# Fitting a nanobody to a DUF2958 domain-containing protein

The surface this nanobody covers on its target, a DUF2958 domain-containing protein, is built mostly of strands, with the amino terminus and a helical stretch also contributing. It mixes aromatic and aliphatic side chains with charged ones.

Target sequence: METFELASLLVRQGSEEWPVSFERARLFVIQQYGTFSWYIELDGMQQEALLRRFAESLDIDVSVQAVTVGGKSLSGDGFFHPNPQKRAAAVRGQGELGGYH

Starting nanobody: QWQLVESGGGLVQAGGSLRLSCTASGFTSEIIIMGWYRQTAGNEREWVALILSTGFTDYADSVKGRFTISRDNAKNTVYLQMNSLKPEDTAVYYCTAAQEVRRGKAELYWGQGTPVTVSS

Modelled complex:
């Protein structure tokens, strides 16, 4: 499996967008037994209002634009899963990951 | 040097419950993902569940709502609570852990497996 440290992450929903603030963000690509999955893990988020917004919402569908520490641009659709108690979140990727190849 | 030690497998009646556990030891860096796969006779291993270090969990559709993965970071232990078991859940269950082995690359490590048999 591949891992990418993220330098930046932009989350979009409809006409709204949020540059995400984090201490650490990692994108994982898992390819096992003919499946392709990707996830973003966000630690040390300081945007409590953003976390609460998604924790209180039924609509967690988002698009993301990430730039890795190495300068690679990655993008895709997914589901934003906040964990306000841990100042953390995950994005569960859905479908392809643009820029991965 | 590293170990993944599974326990909690066995024989159970349909509709019953089992709790699997897996303790990781001897890993040299952070375990970033823990999870479970299973294998039925004559088939490929299939993913069951994962848990990220932040506590995010994800499940295969076939077990969603019946299985719950959890993690005790102090004990380096992952659990799989399996409820409402069905005969098709009969498999060897493998604990997995992912550790970064170099920048940008993580390896998936496997336990030896614990058999679960669900009788009708």
């Amino acid at each position: 499996m591949e891992t990418f440290e993220l330098a930046s992450l932009l989350v979009r929903q409809g006409s709204e967008e949020w540059p995400v603030s984090f201490e650490r963000a990692r994108l994982f690509v898992i390819q096992q037994y003919g499946t392709f999955s990707w996830y973003i893990e966000l630690d040390g988020m300081q945007q409590e209002a953003l976390l609460r917004r998604f924790a209180e919402s039924l609509d967690i569908d988002v698009s993301v634009q990430a730039v890795t520490v190495g300068g690679k641009s990655l993008s895709g659709d997914g589901f934003f899963h906040p964990n306000p108690q841990k100042r953390a979140a995950a994005v569960r990727g859905q479908g392809e990951l643009g820029g991965y190849h | 040097q590293w170990q993944l030690v599974e326990s909690g497998g066995g024989l159970v009646q349909a509709g019953g419950s089992l709790r699997l556990s897996c303790t990781a030891s001897g890993f040299t860096s952070e375990i970033i993902i823990m999870g479970w796969y299973r294998q039925t006779a004559g088939n490929e291993r299939e993913w069951v569940a994962l848990i990220l270090s932040t506590g995010f969990t994800d499940y295969a559709d076939s077990v969603k709502g019946r299985f719950t993965i959890s993690r005790d970071n102090a004990k380096n232990t992952v659990y799989l609570q399996m409820n409402s078991l069905k005969p098709e859940d009969t498999a060897v269950y493998y604990c997995t852990a992912a550790q970064e082995v170099r920048r940008g690359k993580a390896e998936l490590y496997w336990g030896q497996g614990t058999p679960v048999t669900v009788s009708s």

The structures and the effect of every mutation are computed, not measured. Numbering runs sequentially along each chain, without an antibody scheme, and residues belong to the binder unless marked as the target's. Each design is compared with the parent, the best design so far.

## Ser53Thr, Gly55Arg and Phe56Asn

What follows from rewriting the middle of CDR2?

The modelled interface deteriorates sharply, and no reliable pose emerges. In the parent, Ser53 hydrogen-bonds to target Glu41, Gly55 makes no lasting contact, and Phe56 lies against target Tyr39, His81, Ala90 and Arg92. Replacing that broad ring with a small amide is a plausible cause, though it is not tested alone.

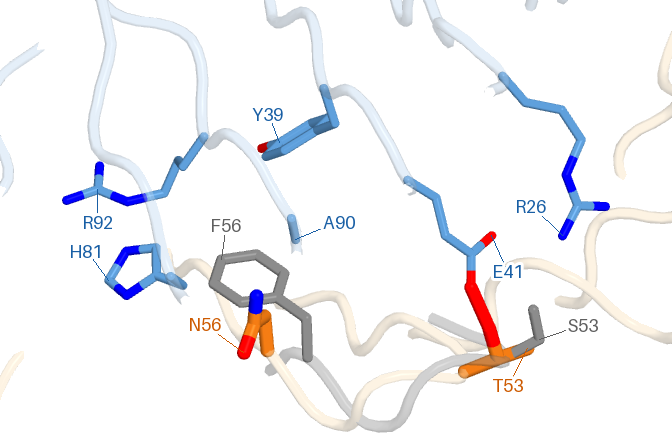
Phe56Asn and Ser53Thr, with old side chains gray, new ones orange, and target residues, including Tyr39, Glu41 and His81, blue. These views use one predicted model apiece and draw its polar contacts as dashes; only those that persist from model to model count as bonds in the text.

## Ile32Pro, Gly104Asn and Leu108Lys

How does a CDR1 proline fare alongside two polar replacements in CDR3?

This set is predicted to impair binding severely. The parent's Ile32 touches target Phe28, Gly104 pairs backbones with target Thr3, and Leu108 rests on target Gln32. The variant cannot be placed with confidence, so contacts do not reveal which mutation matters.

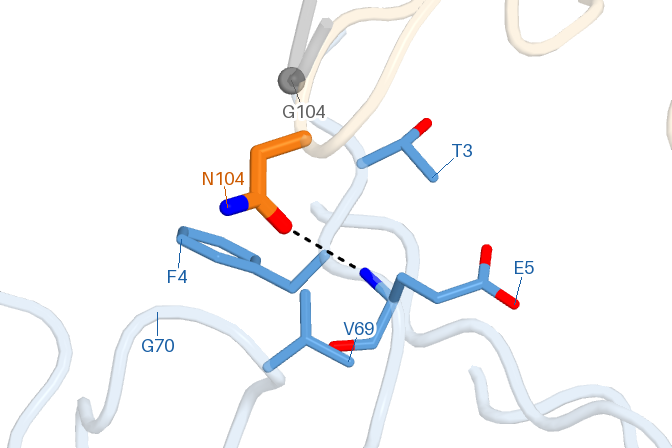
Gly104Asn beside target Thr3, Phe4 and Glu5.

## Leu52Asn and Asp58Gln

What do two amides do in CDR2?

They are predicted to impair binding greatly, leaving the pose uncertain. Leu52 ordinarily packs against target Glu41, while Asp58 hydrogen-bonds to target Tyr39 and forms a salt bridge with target Arg92. Asparagine offers less nonpolar surface and glutamine has no charge; either loss could contribute.

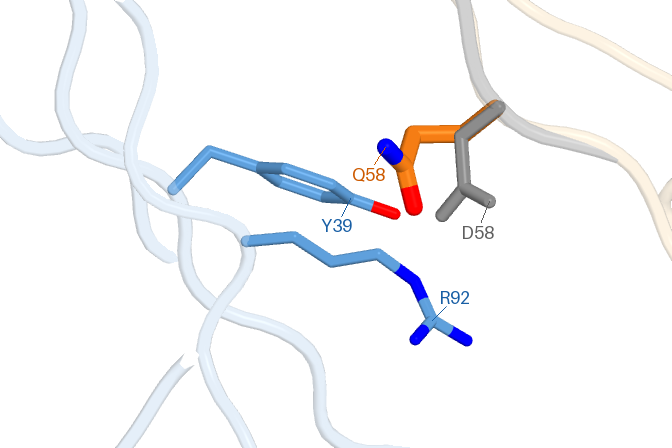
Asp58Gln laid onto the parent's pose, with target Tyr39 and Arg92.

## Ser53Thr, Thr57Ala and Leu108Glu

What happens when small CDR2 changes accompany a new acid in CDR3?

The modelled interface improves, and this design becomes the parent. Thr53 keeps serine's hydrogen bonds to target Glu41, and position 57 still makes no steady contact. Glu108 hydrogen-bonds to target Gln32, where leucine only packed, and framework Tyr37 gains a bond to the same residue. Polar partners may suit that amide better, although no mutation is isolated.

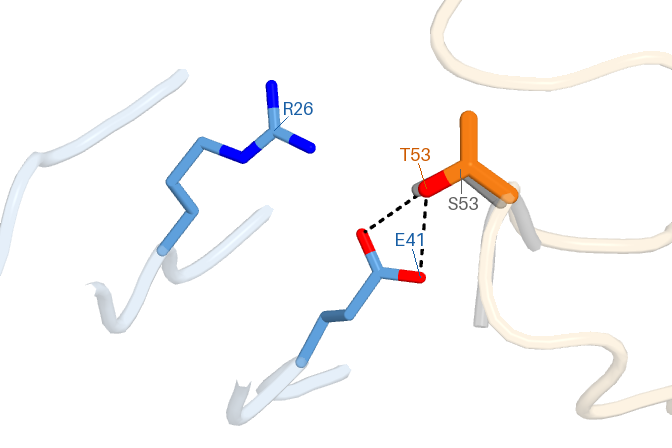
Ser53Thr with target Arg26 and Glu41.

## Phe56Arg, Ala98Asp and Gly104Pro

How does the complex respond to new charges in CDR2 and CDR3, plus a proline?

Its modelled interface deteriorates badly, with no dependable pose. The Phe56 ring is gone, and a charge replaces Ala98, which lay against nonpolar target Met1. Proline also lacks an amide hydrogen and restricts the backbone, which could disturb pairing with target Thr3.

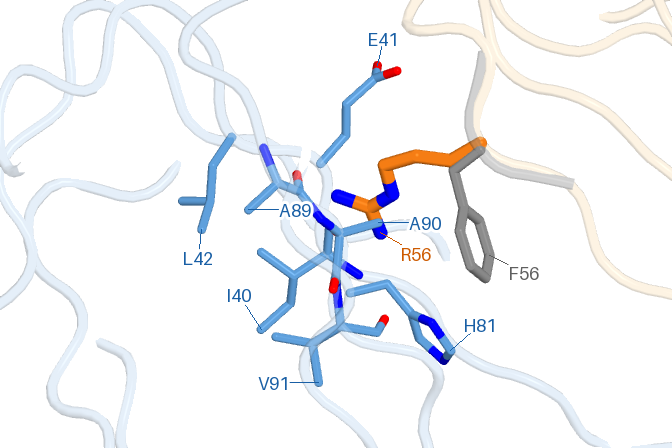
Phe56Arg overlaid on the parent's pose, near target Glu41, His81 and Ala90.

## Glu30Asp, Gln99Glu and Glu100Val

What comes of shortening a CDR1 acid and shifting one in CDR3?

The combination is predicted to impair binding. Asp30 retains the salt bridges to target Arg24 and Arg26, and position 99 still has no stable partner. Val100 loses glutamate's hydrogen bond to target Thr3 and only grazes target Arg26. That is the visible difference, but it need not be the cause.

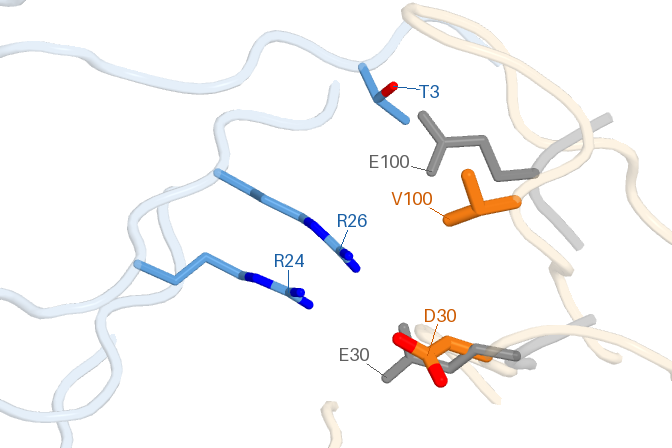
Glu30Asp and Glu100Val with target Thr3, Arg24 and Arg26.

## Ile32Phe and Phe56Ser

What if CDR1 gains a ring while CDR2 gives one up?

The exchange is predicted to impair binding heavily, and the binder finds no settled position. Serine cannot cover the patch that Phe56 occupied, and phenylalanine may crowd target Phe28, which Ile32 touched.

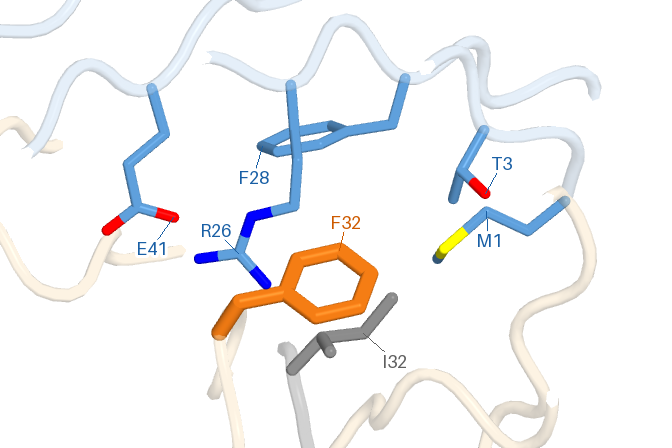
Ile32Phe near target Met1, Arg26 and Phe28.

## Ile32Pro and Glu108Leu

How does the CDR1 proline combine with the original CDR3 leucine?

The modelled interface deteriorates. Pro32 still meets target Phe28, as isoleucine did. Leu108 returns to simple packing on target Gln32, and the hydrogen bonds from Glu108 and Tyr37 to that residue disappear. This supports the inference that the amide prefers polar partners, though proline may share the cost.

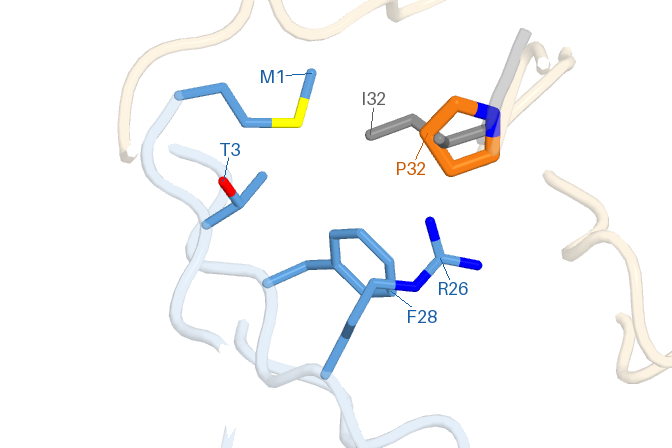
Ile32Pro with target Met1, Thr3, Arg26 and Phe28.

## Ile33Phe and Phe56Tyr

What is the effect of a ring in CDR1 and an extra hydroxyl in CDR2?

Together they are predicted to impair binding. Phe33 keeps isoleucine's contact with target Met1 but trades target Phe28 for target Ile30. Tyr56 covers the same residues as phenylalanine, so the contacts offer no clear explanation.

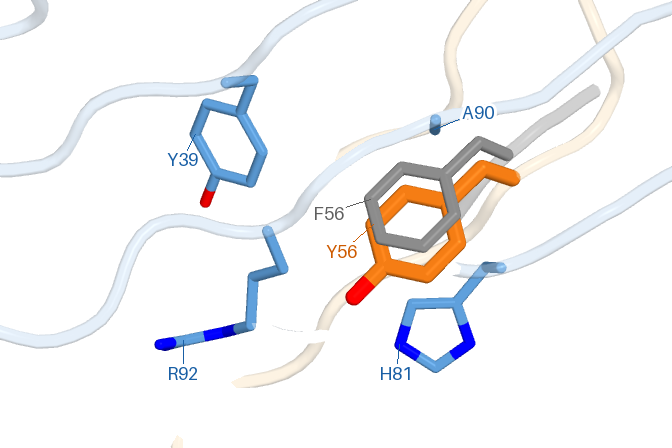
Phe56Tyr among target Tyr39, His81, Ala90 and Arg92.

## Leu52Arg and Asp58Tyr

How does a bulkier, more positive CDR2 fare?

The modelled interface deteriorates markedly, and the pose is unresolved. Arginine might seem a natural partner for target Glu41, but Leu52 meets that residue through packing, and a longer side chain may not fit. Tyr58 also removes the charge that paired with target Arg92.

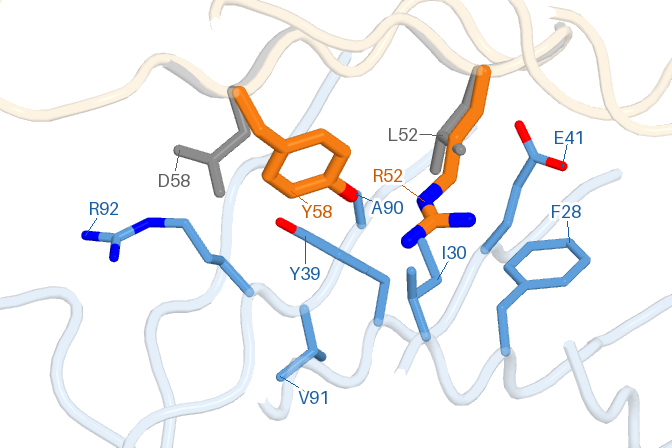
Asp58Tyr and Leu52Arg laid onto the parent's pose, near target Tyr39, Glu41 and Arg92.

## Ile33Met, Asp58Tyr and Gly104Phe

What results from methionine in CDR1 and a ring in each of the other loops?

These mutations are predicted to impair binding severely, with no trustworthy pose. They alter the packing on target Met1 and Phe28, remove the acid facing target Arg92, and add bulk beside target Thr3. Asp58Tyr recurs from the previous design, making it a suspect.

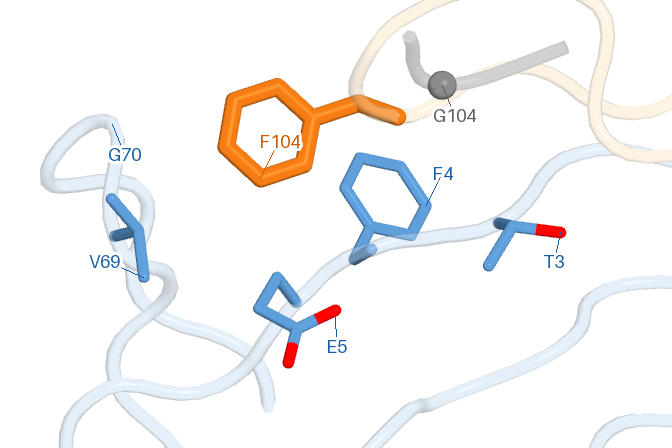
Gly104Phe beside target Thr3, Phe4 and Glu5.

## Thr53Tyr, Asp58Leu and Glu100Leu

What if leucines replace acids in CDR2 and CDR3 while position 53 grows?

The modelled interface deteriorates greatly. Tyr53 keeps only the backbone hydrogen bond to target Glu41. Leu58 still touches target Tyr39 but loses the hydrogen bond to it and the salt bridge to target Arg92, and Leu100 gives up the bond to target Thr3. Thr54 gains contact with target Asp43, but Tyr37 and Arg45 leave target Tyr33, and Leu50 leaves target Tyr39, suggesting a wider disturbance.

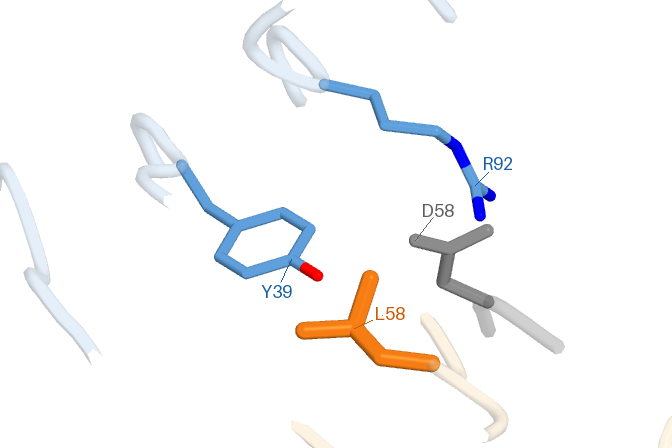
Asp58Leu with target Tyr39 and Arg92.

## Leu50Val, Thr54Ala and Phe56His

What do smaller side chains across CDR2 bring?

They are predicted to impair binding sharply, and no convincing pose remains. In the parent, Leu50 touches target Tyr39, while Thr54 bonds to target Glu41 and rests on target Ala88. Trimming both while making the ring at 56 more polar probably sacrifices too much packing.

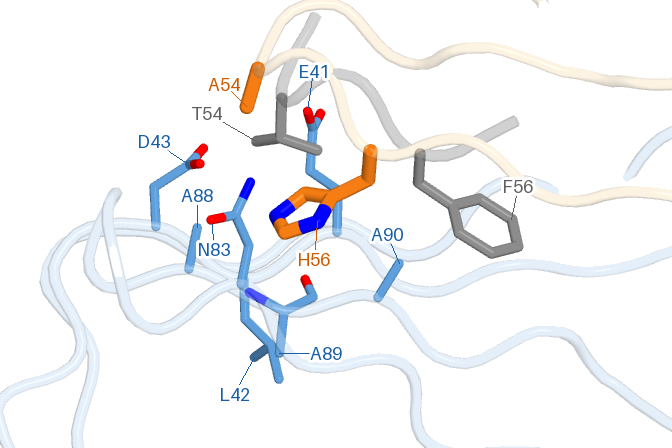
Phe56His and Thr54Ala near target Glu41, Ala88 and Ala90.

## Thr54Ile and Gly104Asn

How does a nonpolar CDR2 replacement pair with an amide in CDR3?

The pair is predicted to improve binding, and both mutations are carried forward. Ile54 loses threonine's side-chain hydrogen bond to target Glu41 but keeps the backbone one, and extends its packing from target Ala88 to target Ala89 and Ala90. Those methyl groups plausibly suit a larger hydrocarbon. Asn104 preserves the pairing with target Thr3, and Ile32 gains contact with target Arg26, so the credit may be shared.

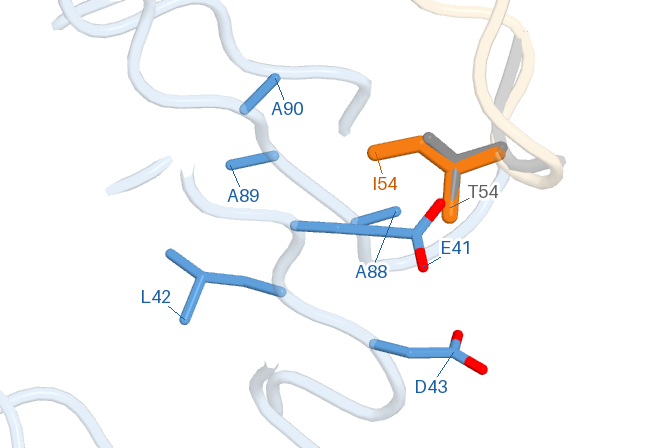
Thr54Ile with target Glu41, Ala88, Ala89 and Ala90.

## Ile33Leu, Phe56Tyr and Asp58Phe

What happens when conservative changes in CDR1 and CDR2 join a ring at 58?

The modelled interface deteriorates steeply, leaving the binder's placement in doubt. Tyr56 allowed a pose earlier, so suspicion falls more on losing the Asp58 bonds to target Tyr39 and Arg92. Leu33 might also fit differently against target Met1 and Phe28.

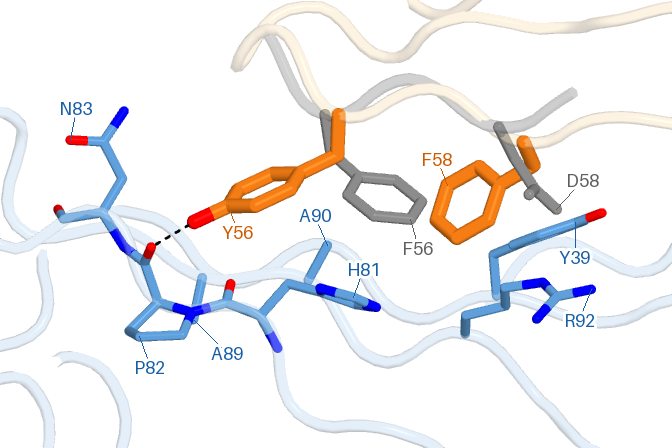
Phe56Tyr and Asp58Phe near target Tyr39, His81 and Arg92.

## Ile54Val and Asn104Val

How does valine serve at these CDR2 and CDR3 positions?

It is predicted to impair binding. Val54 no longer reaches target Ala89 and Ala90, while Val104 keeps the backbone pairing and adds a hydrogen bond to target Thr3. Glu100 leaves target Thr3 for salt bridges with target Arg24 and Arg26, but approaches the like charge of target Glu5. Reduced packing or that repulsion may outweigh the gains.

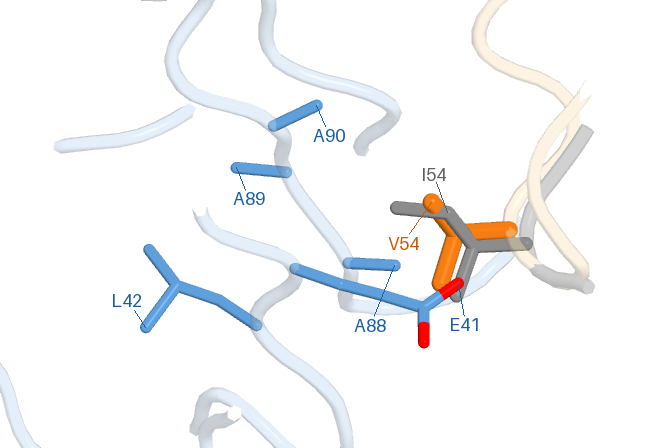
Ile54Val with target Glu41, Ala88, Ala89 and Ala90.

## Ile32Pro, Glu100Ile and Ala106Leu

What does the CDR1 proline do alongside a more hydrophobic CDR3?

The modelled interface improves, and all three mutations are kept. Leu106 retains alanine's backbone pairing and packing with target Met1 and also reaches target Glu2, Thr3 and Phe28. Pro32 stays on target Phe28 but leaves target Arg26, and Ile100 merely brushes the target, without the bond to target Thr3. Among other shifts, Ile33 moves from target Met1 to target Ile30, and Ile54 from target Ala89 to target Asp43. Leucine's wider reach is a likely but unisolated source of the gain.

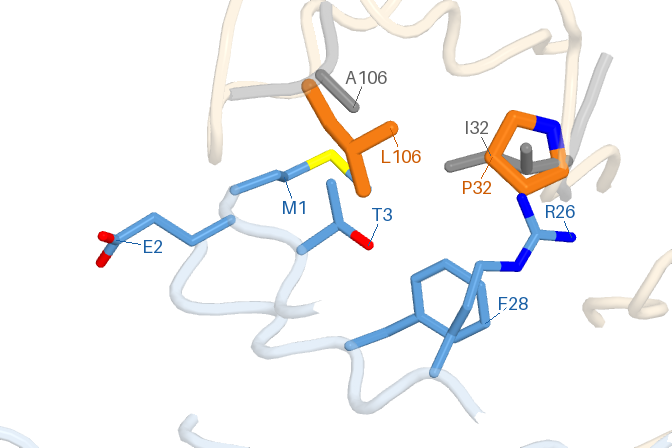
Ala106Leu and Ile32Pro with target Met1, Glu2, Thr3, Arg26 and Phe28.

## What this target wants from a binder

The best design overall carries Ile32Pro, Ser53Thr, Thr54Ile, Thr57Ala, Glu100Ile, Gly104Asn, Ala106Leu and Leu108Glu. Its interface is confidently modelled, and it is predicted to bind far better than the starting nanobody.

Final sequence: QWQLVESGGGLVQAGGSLRLSCTASGFTSEIPIMGWYRQTAGNEREWVALILTIGFADYADSVKGRFTISRDNAKNTVYLQMNSLKPEDTAVYYCTAAQIVRRNKLEEYWGQGTPVTVSS

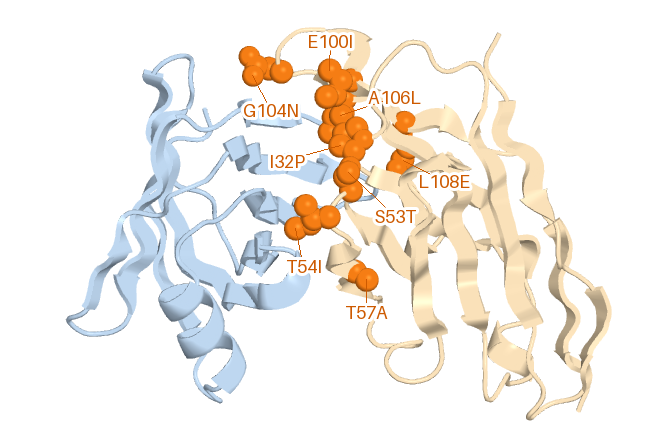
The whole final complex, with the target pale blue, the binder pale orange, and side chains that differ from the start as orange spheres.

In CDR2, the predictions favor phenylalanine at 56 and aspartate at 58, both facing target Tyr39 and Arg92. Around target Glu41 and Ala88, they favor leucine at 52, a small hydroxyl side chain at 53 and isoleucine at 54.

In CDR3, they favor backbone pairing from 104 and 106 to the target's amino terminus, leucine at 106, and glutamate at 108 to join Tyr37 in bonding to target Gln32. In CDR1, they retain an acid at 30 for target Arg24 and Arg26, and aliphatic residues at 32 and 33 for target Phe28.

The predictions argue against replacing Phe56 or Asp58, making 52 polar, or placing proline or an aromatic ring at 104. Because mutations always come in groups, these preferences remain inferences: Pro32 and Asn104 both appear in a design predicted to bind far worse, yet both belong to the best one.